Engineer: A tryptophan sits in a helical stretch of this site, beside a tyrosine, with arginines nearby. The target is a laminin G-like domain of human pikachurin, and the design is an 85-residue minibinder.

The target sequence is: IQYPQFFGHSYVTFEPLKNSYQAFQITLEFRAEAEDGLLLYCGENEHGRGDFMSLAIIRRSLQFRFNCGTGVAIIVSETKIKLGGWHTVMLYRDGLNGLLQLNNGTPVTGQSQGQYSKITFRTPLYLGGAPSAYWLVRATGTNRGFQGCVQSLAVNGRRIDMRPWPLGKALSGADVGEC

The starting binder is: GFEVIEADANVEEGDALVVFQTEKGLLFFLFDYDEDTDPEVYFLDEDGDLYELEVDEEDLGDELEDYLKEAEKVAREAIEKAKKQ

Modelled complex:
């Protein structure tokens, strides 16, 4: 009743990441029912070209990716998630440097390449999938949407109320259920 | 044969996407018509691993060449359809 359920072709949108061109922190609590699926995407465009950030599950490993325009950072969790279990992931990026922490595990770090250290965010923030999934494969590494539940989403220290506007912050969505 | 599962064009940005279903996974072609460059090509296998394929090489092999030719045809059709909007 309080949090969204996703079925593989679902998504929910929020405002683009604001005040995040230099740095951002995102925390997500989720329970996955499939080994692959896009959890988060926000970028310069809907086609995965140029600047973006994403979080995906690929063969039960989490992949945090971002591109400041001159090279994709890919940061992969050292452990795999357990299907049907709850997990917390924290993403942090400052300039070219990124960090991914799964649950209470050791953070994994990585870097984007090149001289540009800022990200232009113009799309909605997508949760659980995107309507342009096939376009986004080069950026995210998957064309599949998330299957499971998302219990919480926080951006830059602020929890986002995932209910539809005007009760919460969700701007649009497709095929979203309730957990 | 060629099984197209997605064909789309973005006329404002000069981009097109063609996706084929193959026996071993999905083959993606991303074209940029505003730039005189080769398409970006990716293969997504059944295990979910994504590979970038090099199409700027002199010899692509018969199978990839056939897919590239079909993708160019499908992309042109998608662009023509989108421009009639």
């Amino acid at each position: 009743i309080q949090y969204p359920q996703f079925f593989g072709h679902s998504y929910v949108t929020f405002e683009p990441l604001k005040n995040s061109y230099q740095a951002f922190q995102i925390t997500l609590e989720f329970r996955a029912e499939a080994e692959d699926g896009l959890l988060l995407y926000c970028g310069e465009n809907e086609h995965g070209r140029g600047d973006f950030m994403s979080l995906a599950i690929i063969r039960r490993s989490l992949q945090f990716r971002f591109n400041c325009g001159t090279g994709v950072a890919i940061i992969v969790s050292e452990t795999k998630i357990k299907l049907g279990g709850w997990h917390t992931v924290m993403l942090y990026r400052d300039g070219l440097n990124g960090l991914l922490q799964l649950n209470n595990g050791t953070p994994v770090t990585g870097q984007s390449q090149g001289q540009y250290s800022k990200i232009t965010f113009r799309t909605p923030l997508y949760l659980g999938g995107a309507p342009s999934a096939y376009w986004l494969v080069r950026a995210t590494g998957t064309n599949r949407g998330f299957q499971g539940c998302v219990q919480s989403l926080a951006v830059n220290g602020r929890r986002i109320d995932m209910r539809p506007w005007p009760l919460g912050k969700a701007l649009s969505g497709a095929d979203v259920g309730e957990c | 044969g060629f099984e197209v599962i997605e064909a789309d064009a973005n006329v404002e940005e000069g981009d097109a996407l063609v996706v084929f279903q193959t026996e071993k996974g999905l083959l993606f072609f991303l074209f940029d018509y505003d730039e005189d460059t080769d398409p970006e090509v990716y293969f997504l296998d059944e295990d979910g691993d994504l590979y970038e394929l090099e199409v700027d090489e002199e010899d692509l092999g018969d199978e990839l060449e056939d897919y590239l030719k079909e993708a160019e045809k499908v992309a042109r059709e998608a662009i023509e359809k989108a421009k009639k909007q």

How do they meet?

Analyst: None of these binders has been made or assayed, so every structure and outcome is computed rather than measured. That tryptophan is the target's W135. The binder's strands lie against it and its neighbours Y134, V137 and R138, presenting side chains that include L17, V19, F28, L30 and Y42. The binder's acidic residues form salt bridges with the target's R49, R59 and R138.

Engineer: Each round is compared with the incumbent, the best design so far. Can you tell me whether D47->N improves or worsens binding?

Analyst: Neither; it looks neutral in the prediction. Binder D47 sits in a loop and only grazes target R59, as does the asparagine. With so little contact, the charge seems to matter little. The starting design remains the incumbent.

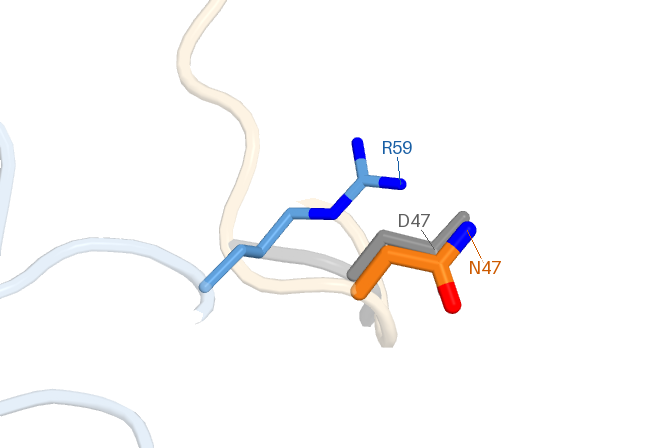
D47->N beside target R59, with the old side chain in gray, the new one in orange and target residues in blue. Here and below, any dashes link polar atoms that lie close in one sampled model; the text goes by what most predictions agree on, which may be fewer bonds.

Engineer: How does F28->Y change affinity for the target?

Analyst: It probably leaves the predicted affinity unchanged. F28, on the binder's third strand, rests against target Y134 and V137. Tyrosine does too, and adds a hydrogen bond to target N143. Elsewhere, binder D47 engages target R59 and binder E40 packs against target R138, but the binder's I5 and V19 leave Y134 and its D49 loses the salt bridge to R59. The gains and losses may cancel, and F28 stays.

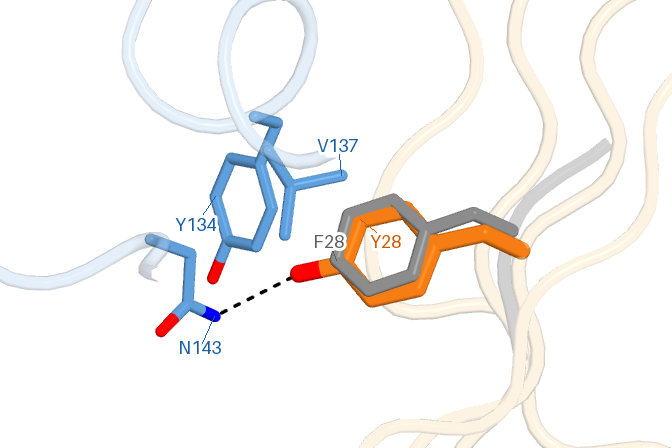
F28->Y with target Y134, V137 and N143.

Engineer: After D49->N, does the binder hold the target more or less avidly?

Analyst: Apparently neither; modelled binding looks unchanged. Binder D49, on the fifth strand, lies against target R59 and forms a salt bridge with it. Asparagine keeps the packing and makes a hydrogen bond instead, which suggests that the charge is dispensable. The mutation is not kept.

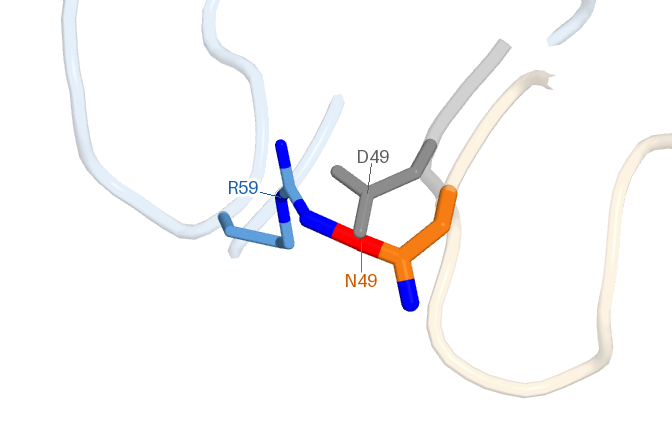
D49->N with target R59.

Engineer: If I drop F28->N from the panel, do I miss a better binder?

Analyst: No, drop it; predicted binding declines. The binder gives up the ring that covers target Y134 and V137, and the mutant cannot be placed reliably enough to read new contacts. A small polar amide is probably a poor partner for those nonpolar surfaces. The incumbent stands.

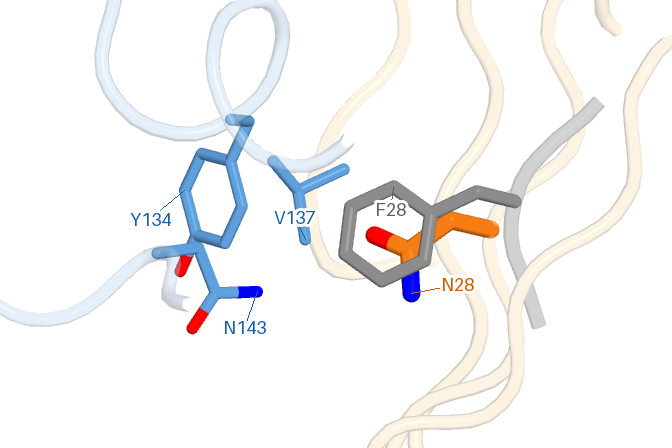
F28->N with target Y134, V137 and N143.

Engineer: Characterise the effect of E40->N on binding.

Analyst: Slightly unfavourable: computed binding suffers a little. E40, on the binder's fourth strand, forms a salt bridge with target R138. Asparagine is shorter and uncharged, so losing that pairing is a plausible cause, though the mutant's pose is uncertain. E40 stays.

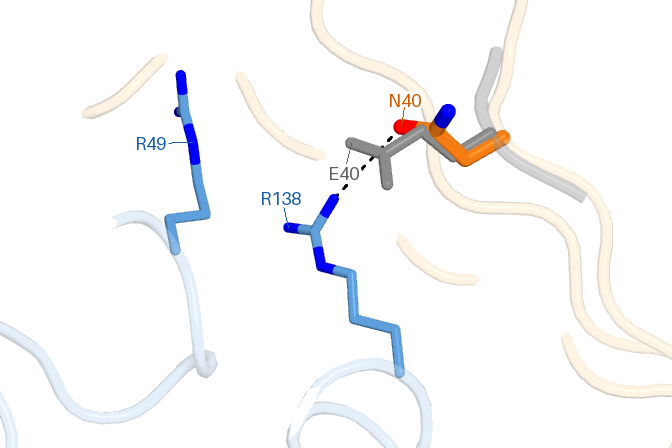
E40->N with target R49 and R138.

Engineer: Does V19->I improve or worsen binding?

Analyst: It worsens it, in the prediction. V19, on the binder's second strand, touches target Y134. Isoleucine is also hydrophobic and only one carbon larger, so the space may be too tight for it, but there is no dependable pose to confirm that. The incumbent keeps valine.

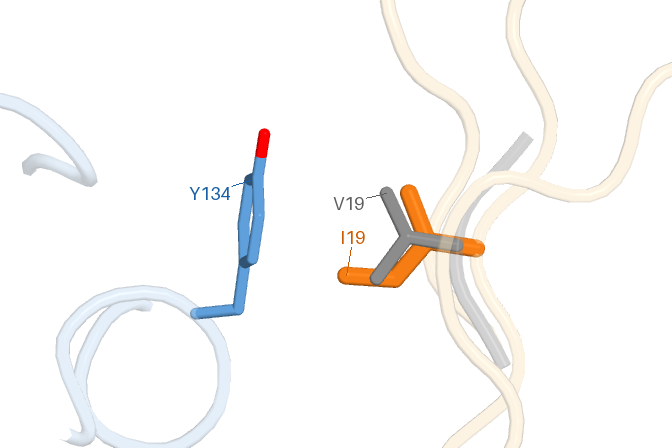
V19->I with target Y134.

Engineer: What does A9->F do to affinity?

Analyst: Probably nothing, as modelled. A9, on the binder's first strand, just brushes target W135, and phenylalanine finds no lasting contact with the target. A salt bridge appears between binder E13 and target R49 without evident benefit. A large ring presumably needs a surface to lie against before it can help. A9 stays.

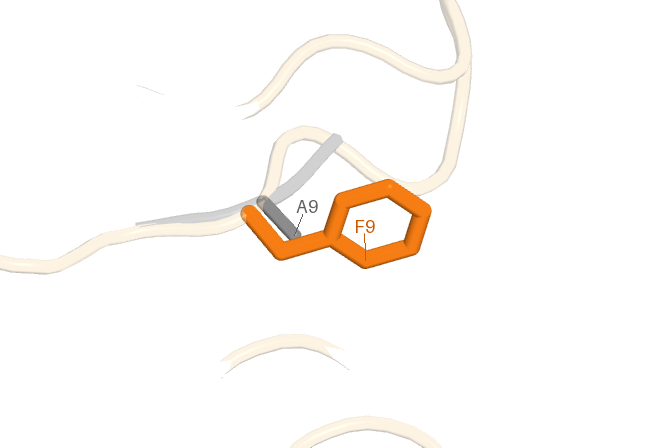
A9->F, with no target residue near enough to be drawn.

Engineer: With Y42->Q, is the target bound more or less avidly?

Analyst: Less avidly, the prediction suggests. Y42, on the binder's fourth strand, lies against target R138. An aromatic ring offers arginine a broad, flat face, which flexible glutamine lacks. That is the likely loss, although the mutant has no trustworthy placement. Y42 is retained.

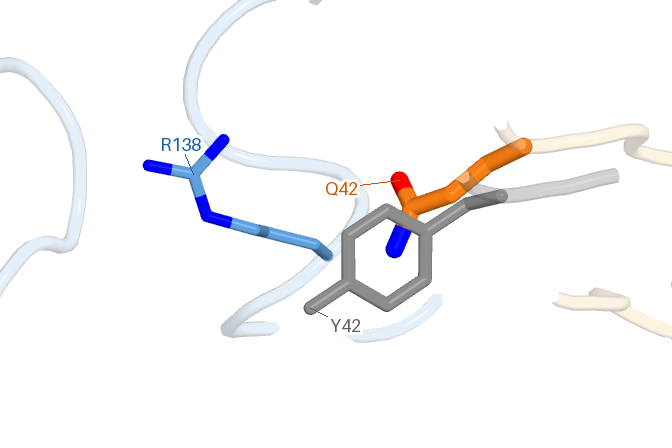
Y42->Q with target R138.

Engineer: If I drop L30->F from the panel, do I miss a better binder?

Analyst: Yes, keep it; it is predicted to bind better. L30, on the binder's third strand, contacts target W135 and R138. Phenylalanine keeps both and also reaches target V137. The larger, flatter side chain probably fills this space more fully, and aromatic rings pair well with both tryptophan and arginine. This design becomes the incumbent.

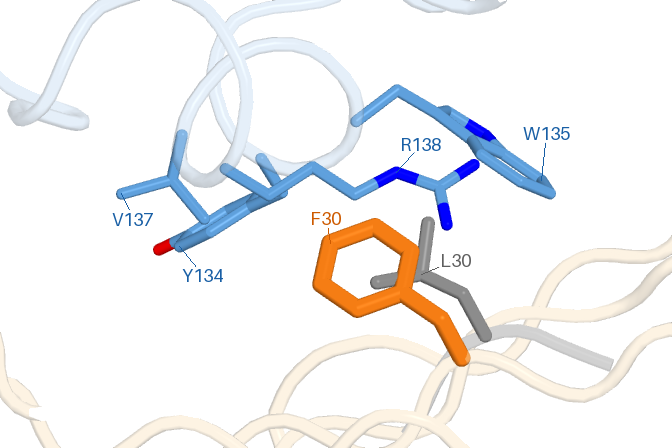
L30->F with target Y134, W135, V137 and R138.

Engineer: Characterise the effect of D49->N on this new incumbent.

Analyst: Neutral: predicted binding is unaltered. The binder again trades its salt bridge with target R59 for a hydrogen bond and packing, while binder F28 loses touch with target N143. Acid and amide appear interchangeable here, and the incumbent is unchanged.

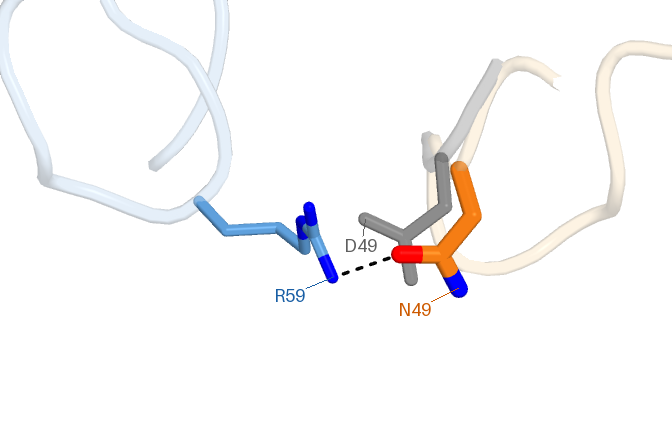
D49->N with target R59.

Engineer: Can you tell me whether F28->L improves or worsens binding?

Analyst: Neither; the computed effect looks neutral. In the incumbent, binder F28 touches target Y134, V137 and N143, whereas leucine reaches only V137. Binder F30 also loses V137, but binder D47 gains contact with target R59, and binder L50 with target R138. Since tyrosine and leucine are tolerated and asparagine is not, the position seems to need hydrophobic bulk, with or without a ring. F28 stays.

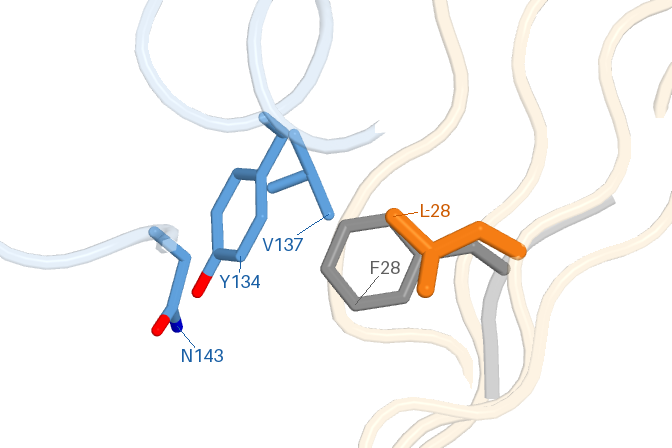
F28->L with target Y134, V137 and N143.

Engineer: How does D49->L change affinity for the target?

Analyst: It probably raises it, and the predicted gain is large. The binder's salt bridge to target R59 gives way to leucine packing against the same residue. Arginine has a hydrocarbon stem beneath its charged tip, and this one follows target I58, so a nonpolar partner may suit the spot. Removing the charge seems insufficient by itself, because asparagine does that too, and touches R59, without a gain. The new incumbent carries F30 and L49.

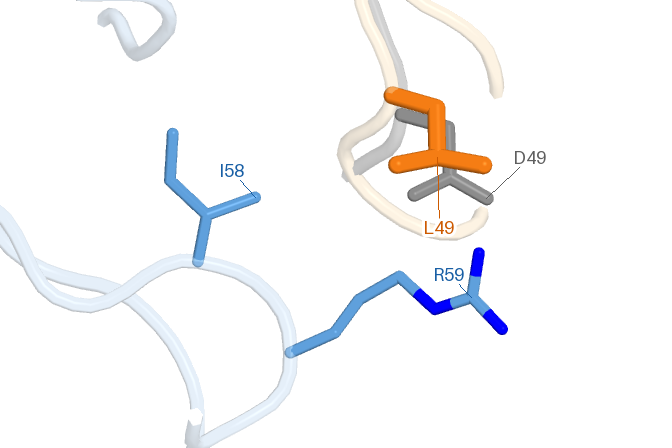
D49->L with target I58 and R59.

Engineer: After L26->Q, does the binder bind more or less avidly?

Analyst: Apparently neither; expected binding is about the same. L26, on the binder's third strand, only skims target Y134 and N143. Glutamine makes a hydrogen bond to N143, and others appear from binder N10 to target H47 and, through backbone, between binder E13 and target R49. Such bonds may do little more than replace those made with water. The mutation is not carried forward.

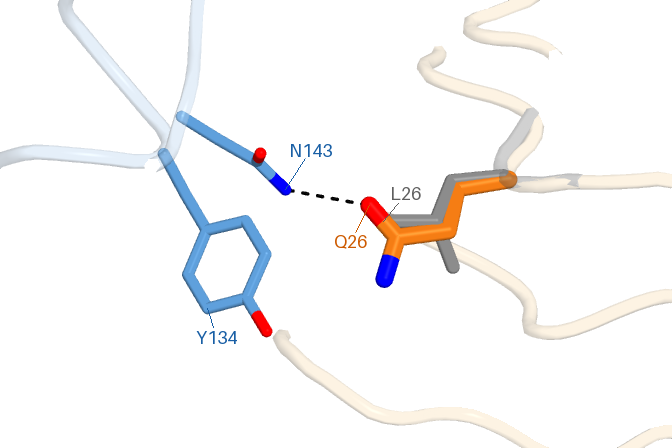
L26->Q with target Y134 and N143.

Engineer: Would dropping N10->S from the panel mean missing a better binder?

Analyst: Yes, keep it; modelled binding improves. N10, on the binder's first strand, rests on target H47, which the smaller serine hardly reaches. Binder E13 now lies against H47 and forms a salt bridge with target R49, and binder D15 hydrogen-bonds to H47, while binder D32 loses its bridge to R49. The benefit may be indirect, with serine leaving room for the nearby acids to settle against these target loop residues. S10 joins the incumbent.

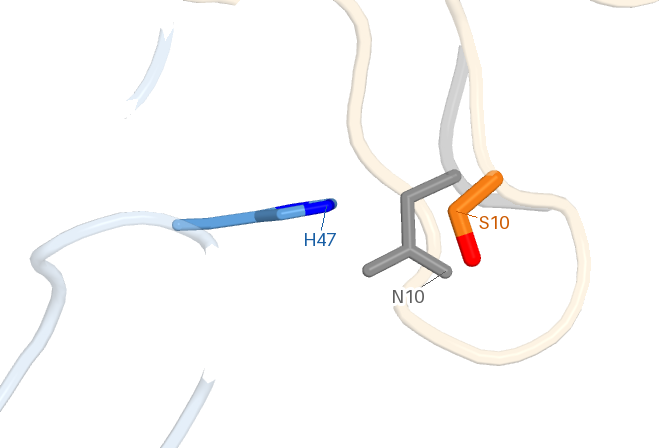
N10->S with target H47.

Engineer: How would you characterise the effect of V11->A?

Analyst: Neutral: computed binding is unaltered. Neither side chain at this binder loop position stays in contact with the target. Binder E13 stops packing against target H47, which suggests that this contact is not essential. V11 stays.

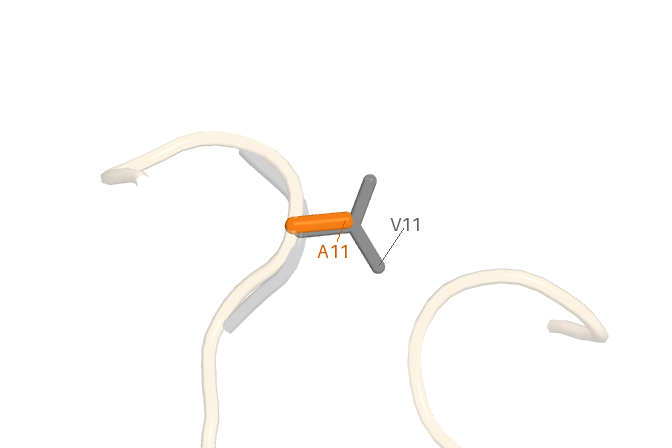
V11->A, with no target residue near enough to be drawn.

Engineer: With S10 in place, does L26->Q improve or worsen binding?

Analyst: Neither; it is again predicted to be neutral. Glutamine replaces leucine's faint contact with target Y134 and N143 with a hydrogen bond to N143. Target R59 gains a salt bridge from binder D47 and loses the packing of binder L49. The added polar contacts bring no net advantage, so the incumbent holds.

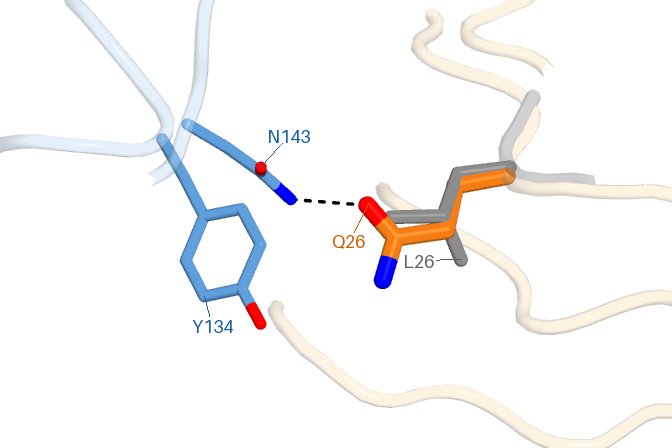
L26->Q with target Y134 and N143.

Engineer: Which design is best overall?

Analyst: The one carrying L30->F, D49->L and N10->S. It is predicted to bind far better than the start, and its interface is modelled with confidence.

Its sequence is: GFEVIEADASVEEGDALVVFQTEKGLLFFFFDYDEDTDPEVYFLDEDGLLYELEVDEEDLGDELEDYLKEAEKVAREAIEKAKKQ

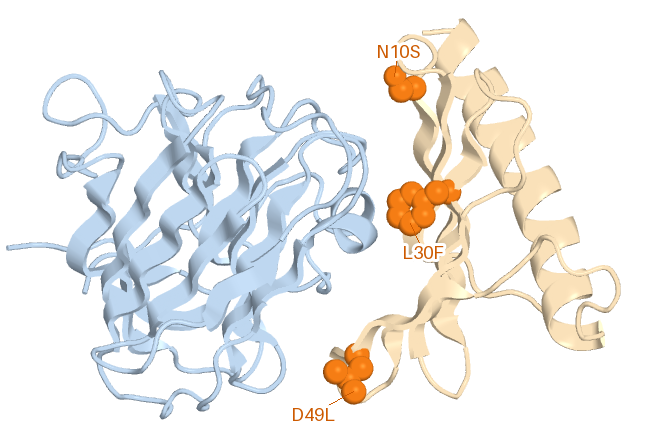
The whole final complex, with the target in pale blue, the binder in pale orange and the side chains that differ from the start as orange spheres.

Engineer: What does this target want from a binder?

Analyst: The predictions favour a closely fitted hydrophobic face over the target's Y134, W135, V137 and R138. On the binder, that means phenylalanine over leucine at 30, valine over isoleucine at 19, tyrosine over glutamine at 42, and a bulky, largely nonpolar residue at 28. Binder I5, E6, D8, L17 and L50 also contact this patch, and L44 meets target N143, though no round tests them.

Around that face, they favour leucine at binder position 49 against target R59, glutamate at 40 against target R138, and a small serine at 10, with binder E13 and D15 meeting target H47 and R49. They disfavour replacing the aromatics at 28 and 42 with polar amides, and they show no reward for extra hydrogen bonds to target N143 or for the mutations at binder positions 9, 11 and 47, which have little or no contact with the target.